# Redesigning a minibinder for a mycobacterial alanine arginine proline rich protein

The target is the alanine arginine proline rich protein from Mycobacterium.

Target sequence: MPHPAAQCRQSARPTLRRRGGHAPPRSYTGQPSRTPEPGPGAVMSPRLRQAAVFADAALRRVLEVIDRRRPAAQLTPLLAPSLVDSVAAVGRSAAGGHRGAAVLRRMRLQAAGHRDPDSAAEVFGSYSRGNRIHAIACRVEQVDAAGATRWMVVALHIG

Starting binder sequence: SKIDEYVLTVEFDDENGSTIEVEGDLIVETDDEDPDDKEIEIENLTVTYYFKDSKGKPRKIRINGIEEDDEFFEDELEIFKDKVKEIIKELN

The predicted pose of the binder on its target:
Amino acid sequence: MPHPAAQCRQSARPTLRRRGGHAPPRSYTGQPSRTPEPGPGAVMSPRLRQAAVFADAALRRVLEVIDRRRPAAQLTPLLAPSLVDSVAAVGRSAAGGHRGAAVLRRMRLQAAGHRDPDSAAEVFGSYSRGNRIHAIACRVEQVDAAGATRWMVVALHIG
Amino acid sequence: SKIDEYVLTVEFDDENGSTIEVEGDLIVETDDEDPDDKEIEIENLTVTYYFKDSKGKPRKIRINGIEEDDEFFEDELEIFKDKVKEIIKELN
Repeated sequence: MPHPAAQCRQSARPTLRRRGGHAPPRSYTGQPSRTPEPGPGAVMSPRLRQAAVFADAALRRVLEVIDRRRPAAQLTPLLAPSLVDSVAAVGRSAAGGHRGAAVLRRMRLQAAGHRDPDSAAEVFGSYSRGNRIHAIACRVEQVDAAGATRWMVVALHIG
Repeated sequence: SKIDEYVLTVEFDDENGSTIEVEGDLIVETDDEDPDDKEIEIENLTVTYYFKDSKGKPRKIRINGIEEDDEFFEDELEIFKDKVKEIIKELN
């Protein structure tokens, strides 16, 4: 059986582009160490760490519900109401064909709040099931900013 | 030595219609006396994931500031580095 990683390597398509002759030009003003701005993911704020802990727990529970190892009602405090119904439906329609547990493998997130960047995060990652690797993604939003931290999944993609 | 700069983008499609894109800056230093003696530095690594959300709307998530030894993207970075090695053999 083909491995998912080997399948990805077979489909890889490189594109090489020569950088323009002026970007980035060497500075003659004595600032040779002009580094690009560090990405936001280099230092994770306490609120984003809380979002990461929440997202990890929520996605694992979603996968357990899809596997029918967890009641869908237990997603109610974690997901927007319409998403709970959607996950439950996925679990029912997938019954009887499964060849292994859905296991969250990797997850990464970044701030995505509109006026308050740390008030929301976009999350993407992968889960394994049988011999396949599947995409998983969500958006989590802080729903109570009055000194209490509470997060909710408001958008969800299960590949 | 001679220094050339490139941007390498490597795309991966999966069977479910998602696309993963790894992009990085390549700084290639070639020995003046031996054009096959090249040193390469990789900077500004970025991973972008293209997918559709639960409502079918196209979305993308871009992660910047990735180190070459990032454990989360280990598989993607391995593929990217393999392509770097292939491309170096073609640069003269």

Every structure here, and every gain, loss or tie in binding, is a computational estimate rather than a measurement.

## 1. Ile79Asp

What happens when Ile79Asp puts a negative charge in the binder's helix?

Result: Predicted affinity is about the same. Isoleucine rests against target Cys8 and Arg9, whereas aspartate only grazes Arg9, forming no salt bridge despite their opposite charges. The lost packing appears to matter little. The starting sequence remains the working design.

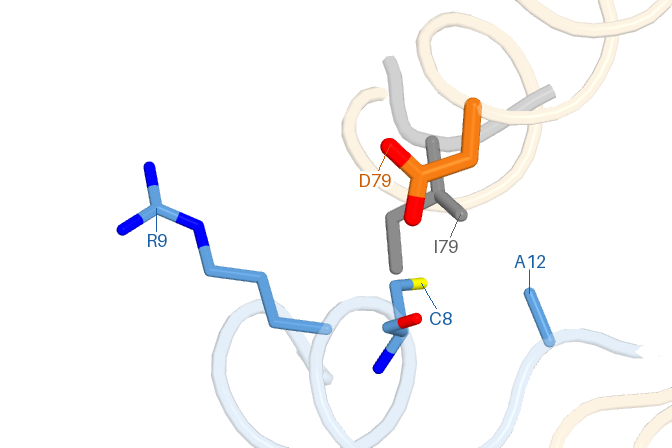
Ile79Asp near target Cys8, Arg9 and Ala12, with the old side chain gray, the new one orange and target residues blue. Throughout, dashed lines are the polar contacts of just the one model drawn; a bond that most other predictions lack is treated as absent in the text.

## 2. Ile79Val

How does Ile79Val, which shortens that side chain but keeps it nonpolar, compare?

Result: The substitution is computed to be neutral and is not kept. Valine preserves the contacts with target Cys8 and Arg9. New packing elsewhere, including binder Phe12 against target Cys8, brings no clear benefit.

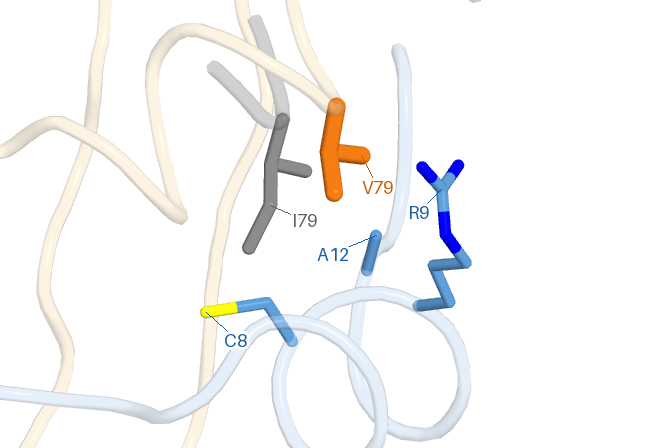
Ile79Val beside target Cys8, Arg9 and Ala12.

## 3. Ser54Leu

What does Ser54Leu do in a binder loop?

Result: Predicted affinity rises sharply, and Leu54 enters the working design. Serine makes a backbone hydrogen bond with target Leu156. Leucine keeps that bond and adds packing against Leu156 and Ser86 of the target. The likely explanation is that the backbone already holds this position beside a surface that a larger nonpolar side chain can cover. A salt bridge also appears between binder Asp82 and target Arg9.

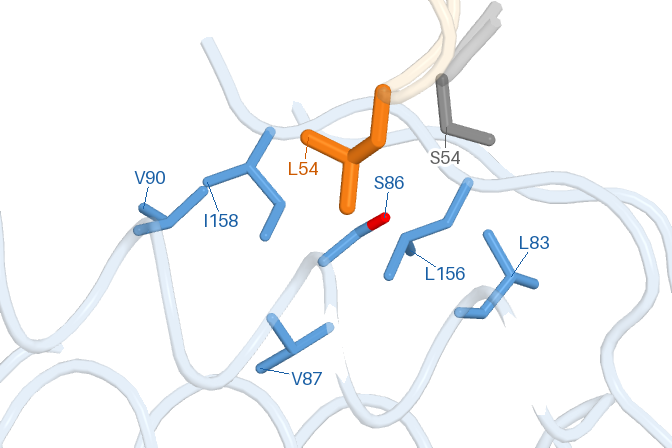
Ser54Leu among target Leu83, Ser86, Val87 and Leu156.

## 4. Ile61Glu

How does the binder's fifth strand respond to Ile61Glu?

Result: The design is predicted to bind far more weakly, so Ile61 stays. Isoleucine lies against target Glu122, and a glutamate here would plausibly be repelled by it. The variant cannot be placed reliably on the target, so this explanation rests on the old contact alone.

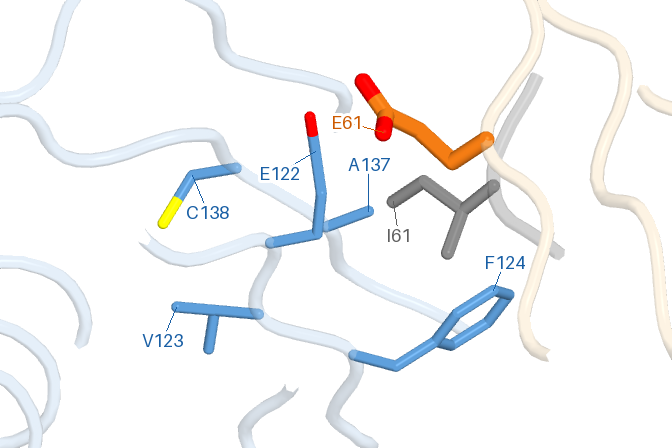
Ile61Glu with target Glu122, Phe124 and Ala137.

## 5. Phe72Trp

What follows when Phe72Trp enlarges an aromatic ring in a binder loop?

Result: The change is computed to be strongly unfavorable and is dropped. Phenylalanine nestles against target Arg106, Met107, Arg108 and Phe124. Tryptophan touches these and Gly125 too, but binder Glu71 loses its backbone hydrogen bond to target Arg106. The larger ring may crowd the site and disturb the loop.

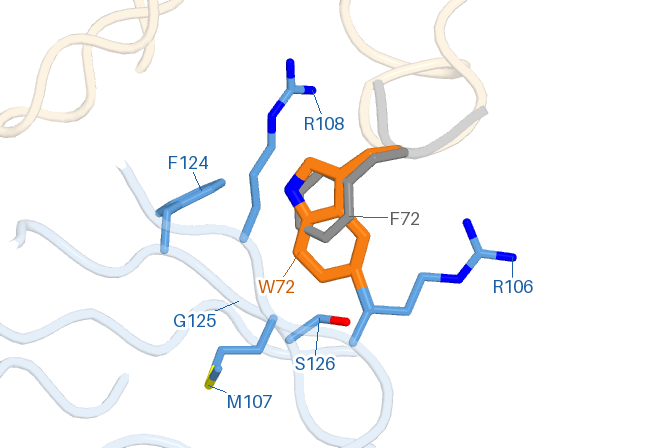
Phe72Trp near target Arg106, Arg108, Phe124 and Gly125.

## 6. Phe51Leu

What is the effect of Phe51Leu, which removes a ring from the binder's fourth strand?

Result: Predicted affinity is higher, and the working design takes Leu51. Phenylalanine contacts target Ala137 and His157, while leucine contacts Ala135 and His157. The binder also shifts: its Glu15 switches salt-bridge partners from target Arg132 to Arg99, and its Ile20 meets target Ile133. The gain may owe as much to this repositioning as to leucine's own fit.

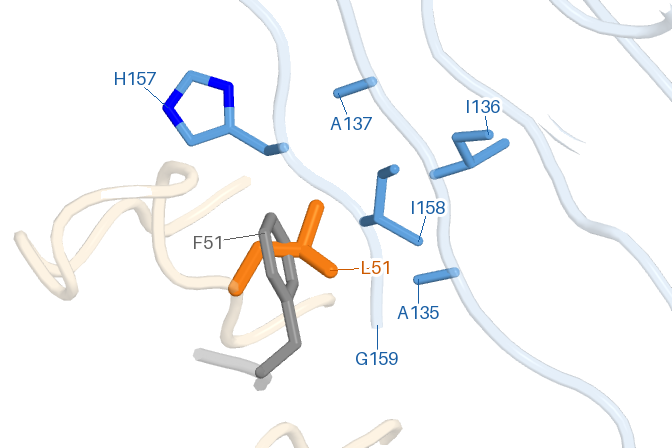
Phe51Leu beside target Ala135, Ala137 and His157.

## 7. Leu51Phe+Ile63Phe+Glu76Tyr+Val84Ala

What if Leu51Phe+Ile63Phe+Glu76Tyr+Val84Ala restores that ring while altering the binder's fifth strand and helix?

Result: The combination is predicted to bind more tightly and becomes the working design. The binder shifts again, and its Phe51 returns to target Ala137 and His157. Binder Ile63 touches target Pro36 and Phe124, whereas Phe63 lies against Arg108, Gln110 and Phe124, where arginine and an aromatic neighbor could suit a ring.

In the helix, Glu76 contacts target Ile133, while Tyr76 reaches target His3, Pro4 and Ala5 and hydrogen-bonds to the Ala5 backbone. Binder position 84 has no lasting target contact before or after. No single substitution can be credited with the gain.

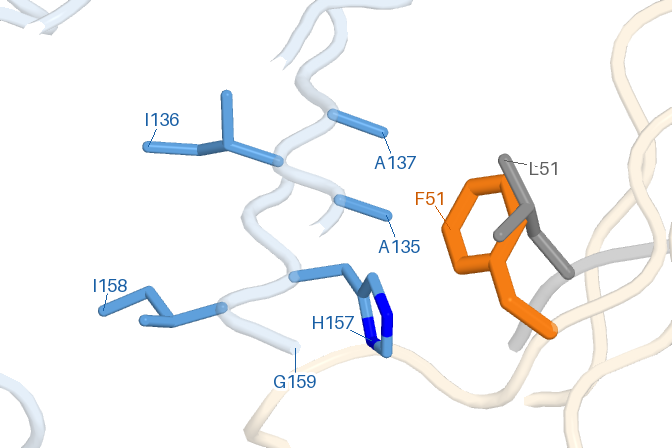
Leu51Phe beside target Ala135, Ala137 and His157.

## 8. Ile79Val

How does Ile79Val fare in the altered helix?

Result: It is again predicted to be harmless, and is not adopted. Isoleucine now touches target Ala5 and Arg9, and valine touches Cys8 and Arg9. This looks like an even exchange of packing partners.

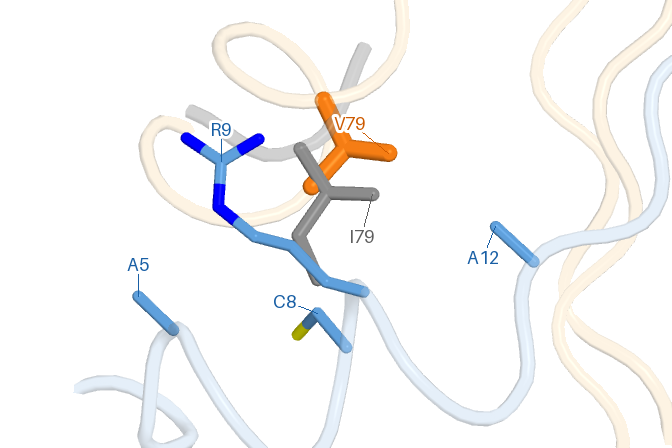
Ile79Val with target Ala5, Cys8 and Arg9.

## 9. Phe72Leu

What happens when Phe72Leu puts a smaller side chain in the binder loop?

Result: Predicted affinity hardly moves, and Phe72 stays. Leucine gives up target His3, Arg106 and Met107 but holds on to Arg108 and Phe124. Binder Glu71 trades its backbone hydrogen bond to target Arg106 for a salt bridge. Considering tryptophan as well, the site seems to accept less bulk more readily than more.

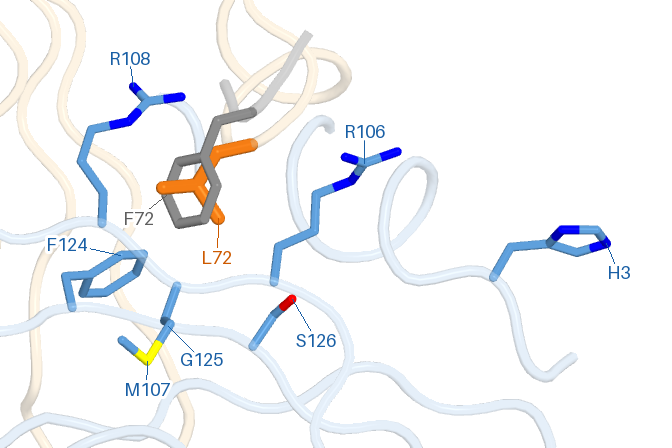
Phe72Leu near target His3, Arg106, Arg108 and Phe124.

## 10. Phe73Ile

What about Phe73Ile, at the next position in the loop?

Result: This substitution is predicted to be harmful and is discarded. Phenylalanine sits against target Arg108 and Phe124, while isoleucine makes no persistent contact with the target. The shorter, branched side chain probably cannot reach the surface that the ring covers. Binder Asp82 also loses its salt bridge to target Arg9.

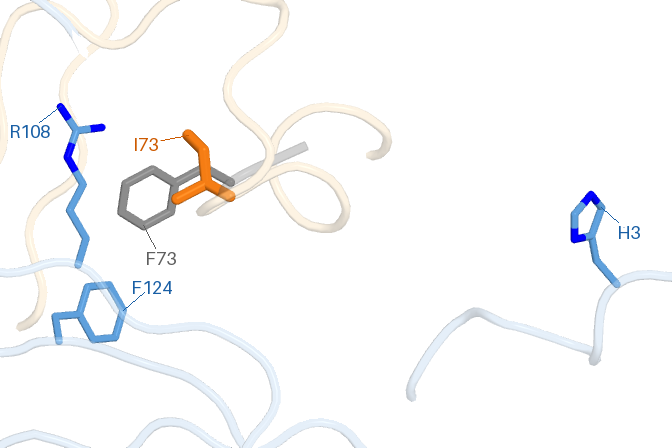
Phe73Ile with target His3, Arg108 and Phe124.

## 11. Val7Ala+Asp13Trp+Asn16His+Ile79Lys

What comes of Val7Ala+Asp13Trp+Asn16His+Ile79Lys, spanning the binder's first strand, the following loop and the helix?

Result: Predicted affinity falls, and the working design is unchanged. Ala7 keeps valine's backbone hydrogen bond to target Arg17 and its contact with Arg19, but loses the packing against Arg17. Trp13 lies against target Ser11 and forfeits aspartate's salt bridge to Arg13. His16 meets target Gly159 more fully than asparagine does, while Lys79 loses hold of target Ala5 and Arg9.

The backbone hydrogen bond between binder Glu11 and target Arg13 also disappears. Frayed strand pairing may explain the decline, though the individual effects cannot be separated.

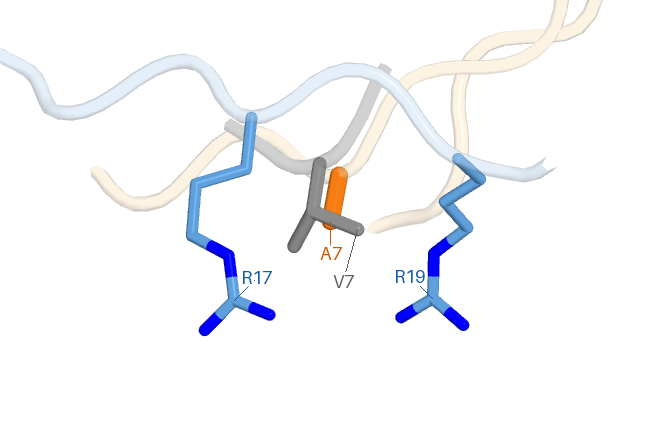
Val7Ala beside target Arg17 and Arg19.

## 12. Arg62Gln+Phe73Tyr+Tyr76Leu+Ile79Arg

How does the binder respond to Arg62Gln+Phe73Tyr+Tyr76Leu+Ile79Arg, across its fifth strand, loop and helix?

Result: Predicted affinity is much lower, and none of these is kept. Gln62 preserves the backbone hydrogen bond to target Gln110. Tyr73 leaves target Arg108 and Phe124 and merely brushes Gly125 and Ala135. Leu76 replaces tyrosine's contacts with a faint touch on target Ala6 and Cys8, and Arg79 swaps isoleucine's packing for a hydrogen bond to the target Cys8 backbone.

The loss at position 73 echoes Phe73Ile, but the whole binder shifts and the cause is not isolated.

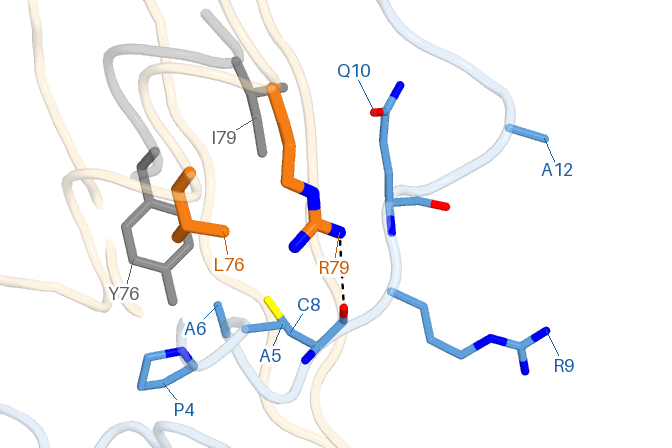
Tyr76Leu+Ile79Arg near target Pro4, Ala5, Ala6, Cys8 and Arg9.

## 13. Lys55Tyr

What does Lys55Tyr do in the binder loop that carries Leu54?

Result: It is computed to be unfavorable, so Lys55 remains. Lysine touches target Leu83. Tyrosine keeps that contact and adds packing and a hydrogen bond with target Ser82. These contacts do not explain the decline.

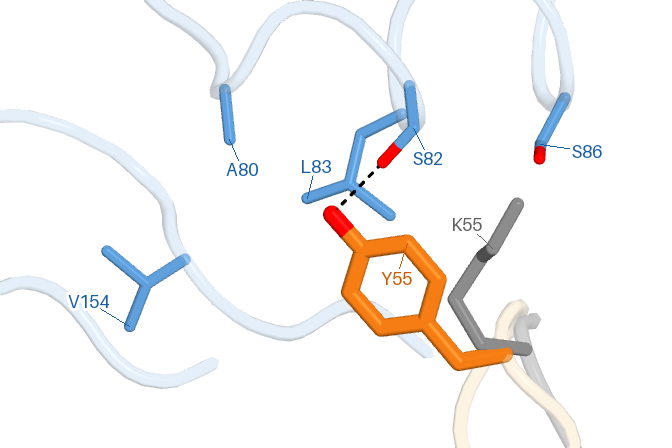
Lys55Tyr beside target Ser82, Leu83 and Ser86.

## 14. Arg62Asn

What happens when Arg62Asn removes a positive charge from the binder's fifth strand?

Result: Predicted affinity is essentially unchanged, and Arg62 is retained. Both residues hydrogen-bond to target Gln110 through their backbone, which probably explains why the side chain matters little.

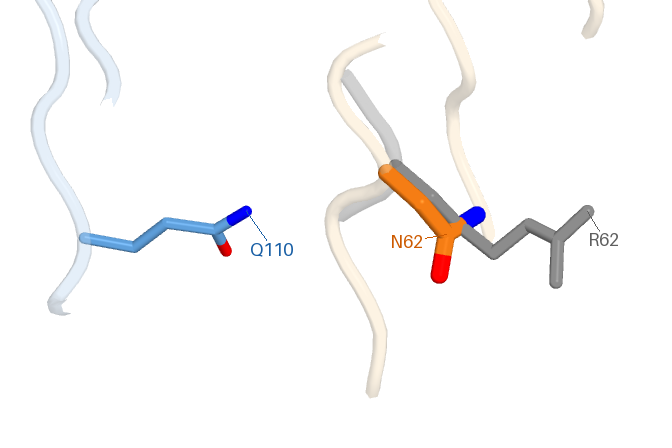
Arg62Asn next to target Gln110.

## 15. Tyr76Leu

How does the helix substitution Tyr76Leu behave alone?

Result: It is computed to be neutral, and the working design keeps Tyr76. Leucine loses tyrosine's hydrogen bond to target Ala5 and its contact with Pro4, but settles against His3, Ala5 and Ala6. The ring and its hydrogen bond seem dispensable, and this substitution alone does not account for the large loss in trial 12.

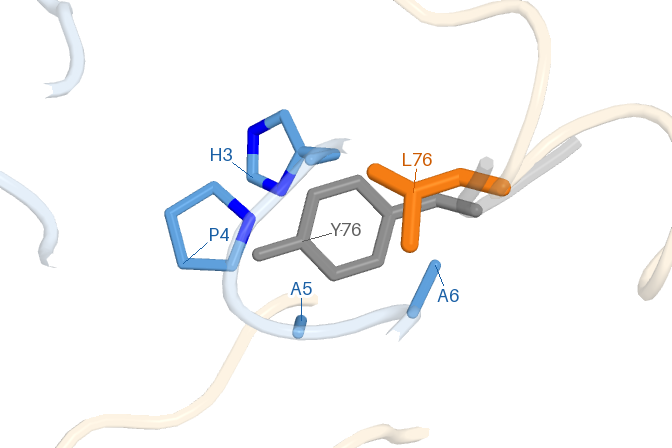
Tyr76Leu with target His3, Pro4, Ala5 and Ala6.

## 16. Ile87Gln

What follows when Ile87Gln places a polar side chain farther along the binder's helix?

Result: The substitution is predicted to be helpful and joins the working design. Isoleucine contacts target Leu16, while glutamine reaches both Pro14 and Leu16. Its greater length may be the advantage, since glutamine's methylene groups can lie against a nonpolar surface. Binder Asn16 also gains contact with target Gly159.

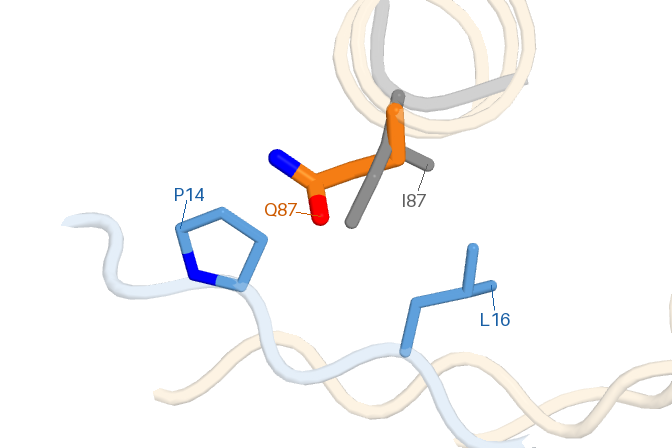
Ile87Gln beside target Pro14 and Leu16.

## 17. Glu23Thr

What is the effect of Glu23Thr in the binder's second strand?

Result: Predicted affinity stays about level, and the substitution is not carried forward. Glutamate only skims target Arg17, and threonine has no stable target contact, so there is apparently little to lose.

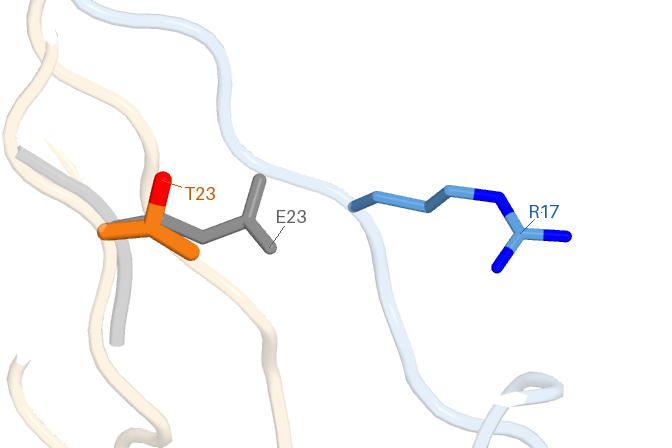
Glu23Thr near target Arg17.

## The final design

The best design is the one from trial 16, carrying Ser54Leu+Ile63Phe+Glu76Tyr+Val84Ala+Ile87Gln. It is predicted to bind far more tightly than the starting binder, and its interface is modelled with confidence.

Final sequence: SKIDEYVLTVEFDDENGSTIEVEGDLIVETDDEDPDDKEIEIENLTVTYYFKDLKGKPRKIRFNGIEEDDEFFEDYLEIFKDKAKEQIKELN

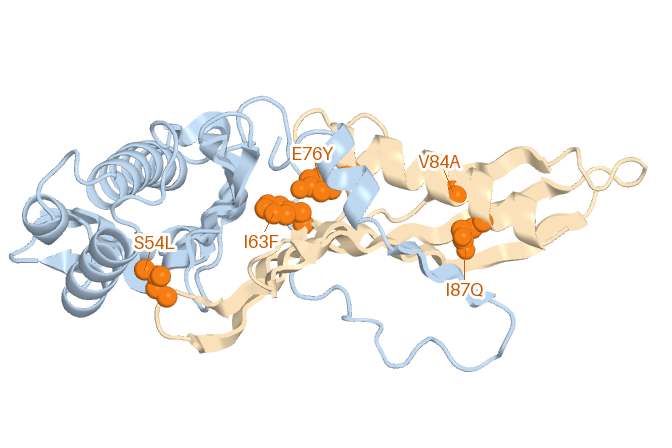
The final complex, with the target pale blue, the binder pale orange and side chains that differ from the start as orange spheres.

## What this target wants from a binder

The predictions favor a first strand that pairs with the target's backbone, joining binder Glu5, Val7, Thr9 and Glu11 to target Arg19, Arg17, Thr15 and Arg13. Acidic binder residues, including Asp4, Glu11, Asp13 and Asp25, complement this arginine-rich stretch.

They also favor nonpolar and aromatic side chains over the target's sheet. Binder Phe63, Phe72 and Phe73 gather around target Arg108 and Phe124, while binder Tyr49 and Phe51 cover target Ala137 and His157. Leucine also serves at positions 51 and 72, but phenylalanine fares best of the residues tried at 73.

The largest predicted gain from a single substitution comes from leucine at binder position 54, against target Ser86 and Leu156. In the binder's helix, glutamine is preferred to isoleucine at 87, while 76 tolerates leucine and 79 tolerates valine or aspartate.

The predictions argue against glutamate at binder position 61 beside target Glu122, tryptophan at 72, isoleucine at 73 and tyrosine at 55. Tyrosine at 73 and positive charges at 79 appear only in unfavorable combinations, so their own effects remain uncertain.